Interviewer: The target is a transcriptional regulator, or possibly one domain of it: MRPDTAVATTQEPRQNADNGFDTWRALQKATDKKRADILADIVGHPKGMPSVEELEYMNPPLSDDAIRRHLKTLEGVDVVREREFEPGERLRDYPYKFYELTETARDLFDRNGLFPEDAWRRQYRAVEKTARIREIEEMPRPET

The starting design is a minibinder of 92 residues: NETQEEAVEKAFDPNEFKSEDSLNKLNVLLVFRFQKIMEEKGLVEKIDEDEEDELQLKAFEKLMSILEEEEFENKEEIFKLIDKVVEEILSQ

Computed backbone of the complex, before any changes:
């Protein structure tokens, strides 16, 4: 492990990601307290793909703007990605953008025991929801 | 329920700490401990996110430097080292 021992591996903060994925930075951003709460809700969501409105409901201290900033940070490290309805599929007054884990992040989290799906799905299900939030939860998600 | 920090601590293998999996777990543990110690010291409102990121990087680099140079008998000694490094960085 020459380069890793001397430099690359022991200096994981550097950008050493193979296909552009920075494992160290992804883990750092994902384990921030607020972003971890958001990720727990993404993992716990029945469809694995909440809207910002749902995330705001689940995280009362955080504003819509704060949630959007955190999602942008997580997108920047390829931990989440946005899914969006085509314009002709959008319903007026309902969300059309949704967020899910990338496959890379799911693999990384599984290898490290983070964000176990069963535990967070149980907790997400237990939260009392308004009629509107239940309606959004039940909406189909974009297939793209 | 077991906390995510506790789960990572249990899975950490001190005999293979240079492996990618172990380094990832050290990263996670350092971030968890950094935020907890920041809260304990009343620094949450005093350190913005960019500064916190930079300090976490410095702490991780210092942790790895020490682990390269010293031998540790068990993972509890490594976890205590994490706390010491974080406290030192936050005291600067």
């Amino acid at each position: 492990m020459r380069p890793d021992t001397a430099v690359a591996t022991t200096q994981e903060p550097r950008q050493n990601a193979d296909n552009g994925f920075d494992t160290w930075r992804a883990l750092q951003k994902a384990t921030d307290k607020k972003r971890a709460d958001i990720l727990a809700d993404i993992v716990g969501h029945p469809k694995g793909m909440p809207s910002v409105e749902e995330l705001e409901y689940m995280n009362p201290p955080l504003s819509d703007d704060a949630i959007r900033r955190h999602l942008k940070t997580l997108e920047g490290v390829d931990v989440v990605r946005e899914r969006e309805f085509e314009p002709g599929e959008r319903l007026r007054d309902y969300p059309y953008k949704f967020y899910e884990l990338t496959e890379t992040a799911r693999d990384l989290f599984d290898r490290n025991g983070l964000f176990p799906e069963d535990a967070w799905r149980r907790q997400y299900r237990a939260v009392e929801k308004t009629a509107r939030i239940r309606e959004i939860e039940e909406m189909p998600r974009p297939e793209t | 329920n077991e906390t995510q920090e506790e789960a990572v601590e249990k899975a950490f293998d001190p005999n293979e700490f240079k492996s990618e999996d172990s380094l990832n777990k050290l990263n996670v543990l350092l971030v968890f401990r950094f935020q907890k110690i920041m809260e304990e010291k009343g620094l949450v409102e005093k350190i913005d996110e960019d500064e916190e990121d930079e300090l976490q990087l410095k702490a991780f680099e210092k942790l790895m430097s020490i682990l390269e140079e010293e031998e540790f008998e068990n993972k509890e000694e490594i976890f205590k080292l994490i706390d010491k490094v974080v406290e030192e960085i936050l005291s600067q």

Where do they meet?

Designer: Binder helices 2 and 3 lie against the target's largely helical stretch from W24 to R35. Helices 1 and 2 also reach a second target patch, from R111 into the loop carrying L114 and F115. All structures and binding effects here are predictions from modelled interfaces, with nothing measured.

Interviewer: Each mutant is compared with the incumbent, the best design so far. What does K25→L do in helix 2?

Designer: It ranks far lower. Lysine only grazes target R111 and N112, whereas leucine rests against N112. However, the binder shifts and its Q4 loses target L114, so the cost may lie away from the swap.

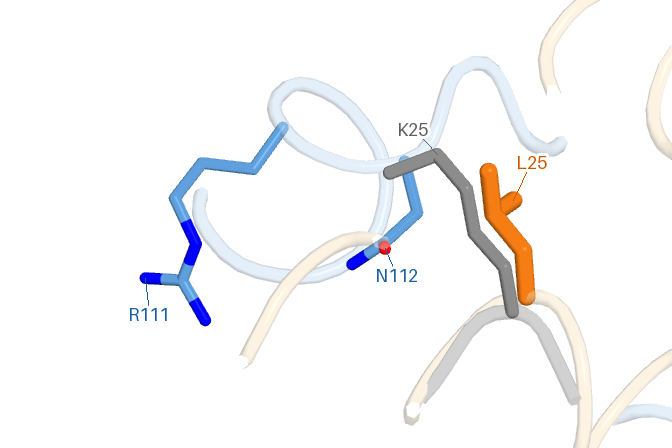
K25→L beside target R111 and N112, with the old side chain gray, the new one orange and target residues blue. In every panel, a dashed line is a polar contact in that particular model; a bond that most other predictions lack is treated as absent in the text.

Interviewer: And V31→H with Q35→S, in the same helix?

Designer: The predicted effect is negative. Valine lies against target Q28 and T31, while histidine trades T31 for W24. Glutamine hydrogen-bonds to the target backbone at T31 and K33, but the shorter serine keeps only the K33 bond. Either swap could be responsible.

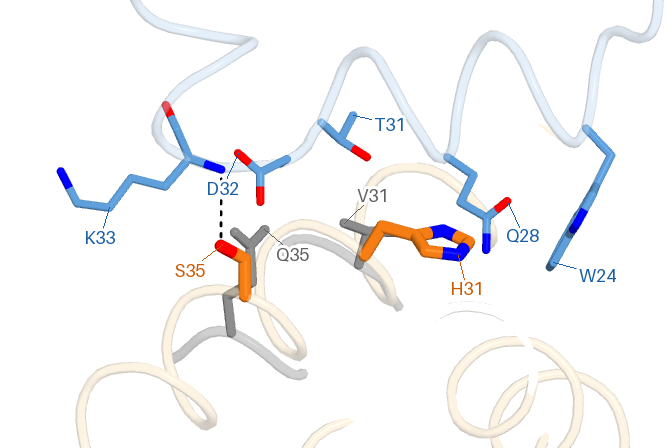
V31→H and Q35→S with target W24, Q28, T31 and K33.

Interviewer: What about E49→W and E68→Y in helix 3?

Designer: The rank is about the same. Position 49 gives up its salt bridge to target R35, and tryptophan settles against target K34, A66, R69 and H70, which may compensate. Position 68 has no lasting contact either way. The incumbent stays.

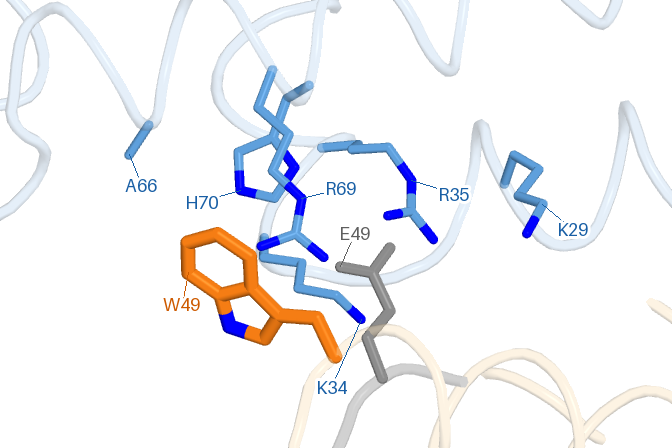
E49→W with target K34, R35, A66, R69 and H70.

Interviewer: How does N24→F fare in helix 2?

Designer: It is far inferior by the score. Asparagine sits against target L27, and with phenylalanine the binder cannot be placed reliably. The ring may be too bulky, but that is an inference.

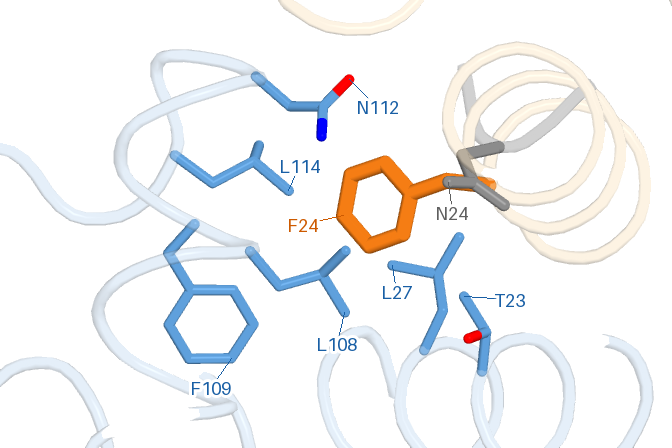
N24→F with target T23, L27, L108 and N112.

Interviewer: Suppose we combine Q4→V in helix 1 with M64→N and E68→Y in helix 3?

Designer: Predicted affinity decreases sharply. Q4 lies on target L114 and F115 and hydrogen-bonds to the F115 backbone, while the short, branched valine hardly reaches them. That is a plausible cause, although the other swaps, with little or no target contact, could affect the binder's fold.

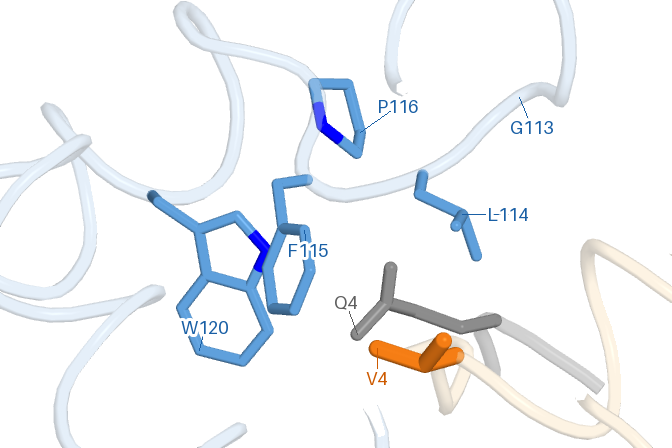
Q4→V with target L114, F115 and W120.

Interviewer: What happens with N24→D?

Designer: The predicted effect is roughly neutral, so the swap is not kept. Aspartate, similar in size to asparagine, stays against target L27 and adds a salt bridge to target R14. Meanwhile binder D21 loses its bridge to target R111, perhaps cancelling the gain.

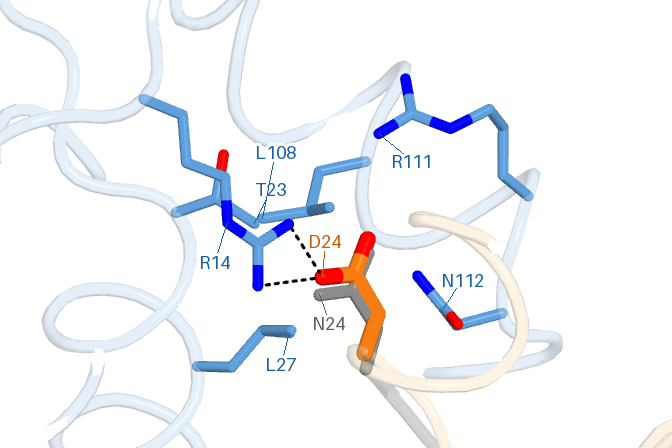
N24→D with target R14, L27 and R111.

Interviewer: And F32→W in helix 2 with D53→E in helix 3?

Designer: The pair is predicted to destabilize the complex considerably. Tryptophan keeps target T31, adding a bond to its backbone and contact with L114. Glutamate keeps the bridge to target K29 and adds R25. But the binder shifts, Q4 loses target L114, and Q35 loses its bond to target T31. The new contacts may displace more useful ones.

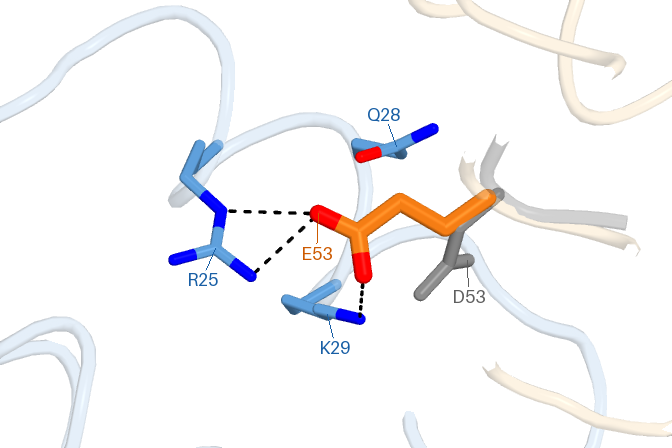
D53→E with target R25, Q28 and K29.

Interviewer: What of E20→Y and N24→S in helix 2, plus Q56→Y in helix 3?

Designer: That mutant ranks much lower. In the incumbent, E20 skims target T23 and R111, N24 meets target L27, and Q56 hydrogen-bonds to target Q28. The mutant has no dependable placement, so contacts cannot say which swap matters.

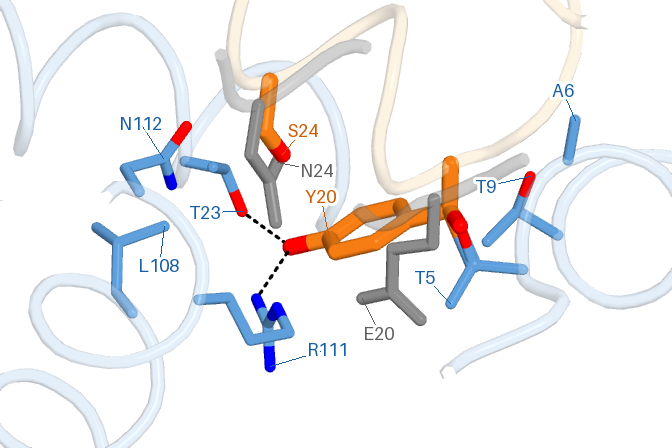
E20→Y and N24→S with target T23, L108, R111 and N112.

Interviewer: What does Q35→M do by itself?

Designer: Its predicted effect is strongly negative. Methionine has similar reach but lacks the amide that bonds to the target backbone at T31 and K33, and it only brushes D32. This suggests that the position needs hydrogen bonding as well as length.

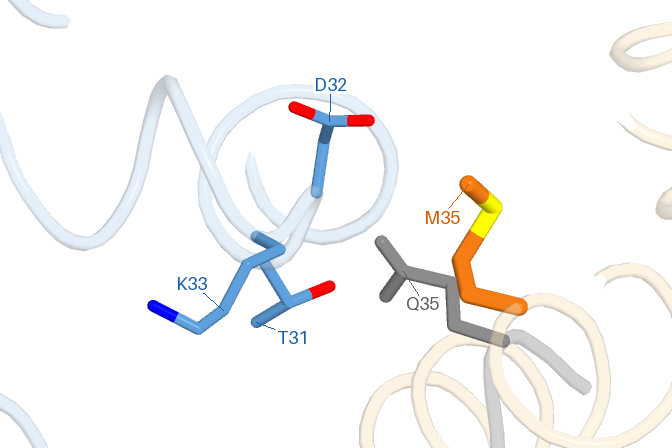
Q35→M with target T31, D32 and K33.

Interviewer: And L23→W in helix 2, together with E49→A?

Designer: By the score, it is greatly inferior. Leucine's contact with target T9 and glutamate's bridge to target R35 both vanish, and neither replacement finds a steady partner. Binder D21 also loses its bridge to target R111, so several losses could contribute.

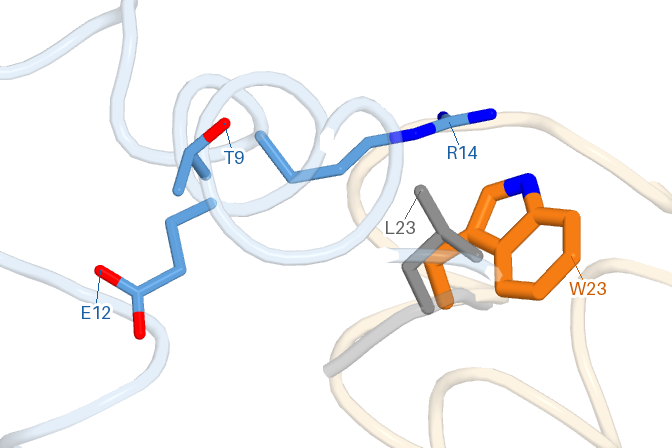
L23→W with target T9, E12 and R14.

Interviewer: How about A7→R in helix 1?

Designer: Predicted affinity increases, making this mutant the incumbent. Alanine scarcely reaches target G113, whereas the long arginine lies against P116. As the binder shifts, its Q4 gains target W120 and its V8 gains target L114. The benefit seems to come from covering the loop more fully, since no salt bridge appears.

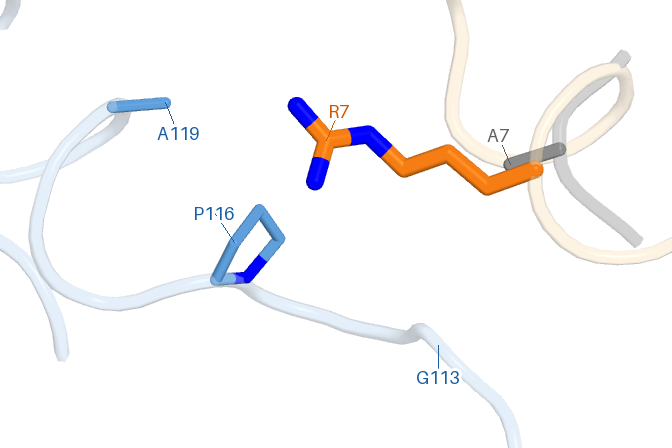
A7→R with target G113, P116 and A119.

Interviewer: On that background, what do Q4→M, N27→A and D50→E do, one in each helix?

Designer: Together they rank higher, and all are carried forward. Methionine gives up a backbone hydrogen bond but keeps target L114, F115 and W120, hydrophobic partners that suit it. Alanine still touches target W24 without asparagine's hydrogen bonds, and position 50 has no steady partner before or after. No single swap can take the credit.

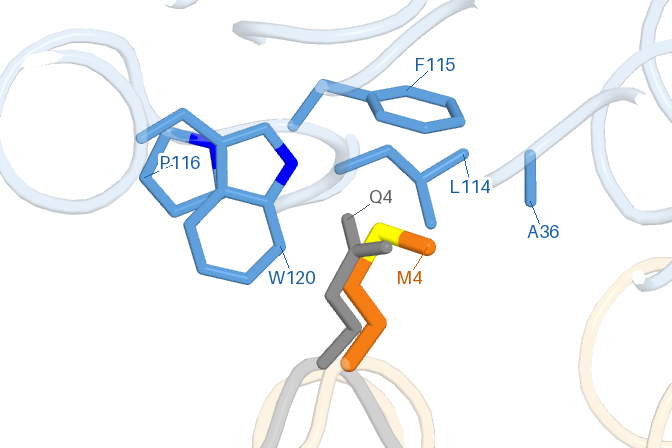
Q4→M with target L114, F115 and W120.

Interviewer: What follows from V28→Q in helix 2 with E49→H?

Designer: A large decrease in predicted affinity, with no reliable arrangement of the complex. V28 nestles among target L27, T31 and L114, while E49 now bridges target K29 and R35. Putting an amide in a largely nonpolar spot could be costly, as could removing the negative charge.

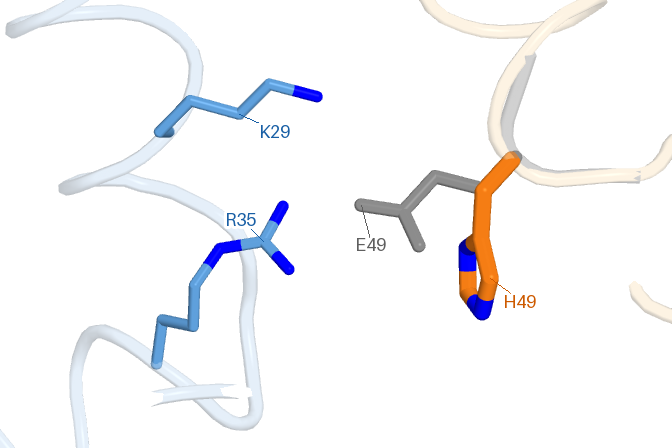
E49→H, laid onto the incumbent's pose, with target K29 and R35.

Interviewer: And D21→G in helix 2, with E49→Q and E68→L?

Designer: This mutant ranks far lower. The first two swaps remove salt bridges to target R111, K29 and R35, while position 68 still has no stable contact. Binder E20 picks up R111, apparently without making up the loss. Glycine may also loosen the helix.

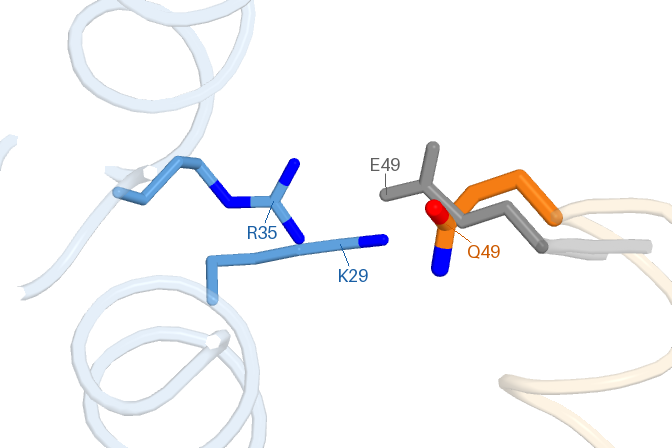
E49→Q with target K29 and R35.

Interviewer: What about D21→S with E68→G?

Designer: It is predicted to destabilize the complex. Serine cannot keep the salt bridge to target R111, and binder K25 loses its hydrogen bond and packing with target N112. Those losses may explain it, though glycine could weaken helix 3 without touching the target.

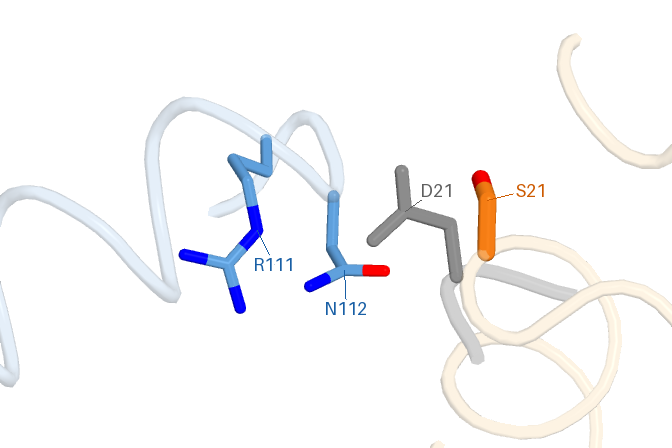
D21→S with target R111 and N112.

Interviewer: How do A11→M in helix 1 and M38→E in helix 2 fare?

Designer: The predicted effect is positive, and both are kept. Alanine has no steady contact, whereas methionine reaches target N112 and G113. Position 38 has no regular partner in either form. Elsewhere, binder F32 gains target L114 and binder E45 bridges to target K34. M11 offers the more direct explanation, but the swaps are not tested separately.

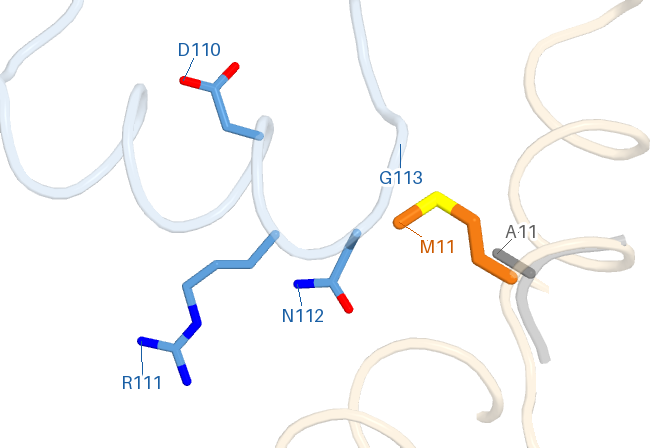
A11→M with target D110, R111, N112 and G113.

Interviewer: Which design is best overall?

Designer: The one carrying Q4→M, A7→R, A11→M, N27→A, M38→E and D50→E. It ranks far higher than the start, and its interface is confidently predicted. Its sequence is: NETMEERVEKMFDPNEFKSEDSLNKLAVLLVFRFQKIEEEKGLVEKIDEEEEDELQLKAFEKLMSILEEEEFENKEEIFKLIDKVVEEILSQ

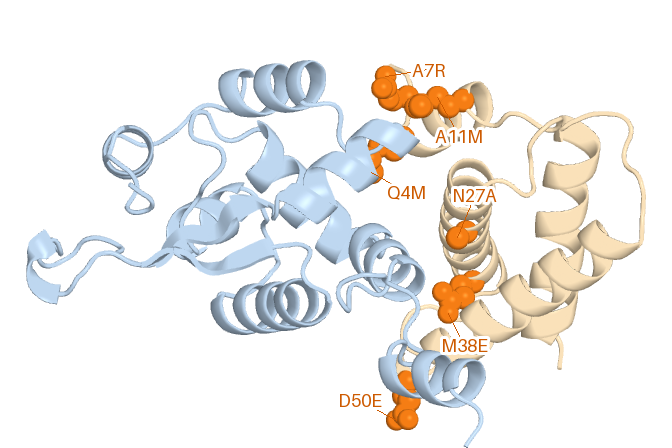
The final complex, with the target pale blue, the binder pale orange and side chains that differ from the start as orange spheres.

Interviewer: So what does this target want from a binder?

Designer: The predictions favor long side chains on helix 1, with M4, R7 and M11 joining V8 to cover target N112 through P116 and W120. On helix 2, they favor keeping nonpolar V28, V31 and F32 around target T31, a compact asparagine or aspartate at 24, and glutamine at 35 to bond with the target backbone. Binder A27, L57 and F60 cover target W24, and binder K25 bonds to target N112.

Around that core, the binder's acidic D21, E45, E49 and D53 meet the target's basic R111, K34, R35 and K29. Mutants that remove the charge at 21 or 49 rank lower, except where tryptophan at 49 finds other contacts.

The clearest things to avoid are phenylalanine at 24, leucine at 25 and methionine at 35. Valine at 4, glutamine at 28 and the larger residues tried at 32 and 53 are also suspect, though that evidence comes only from combined swaps.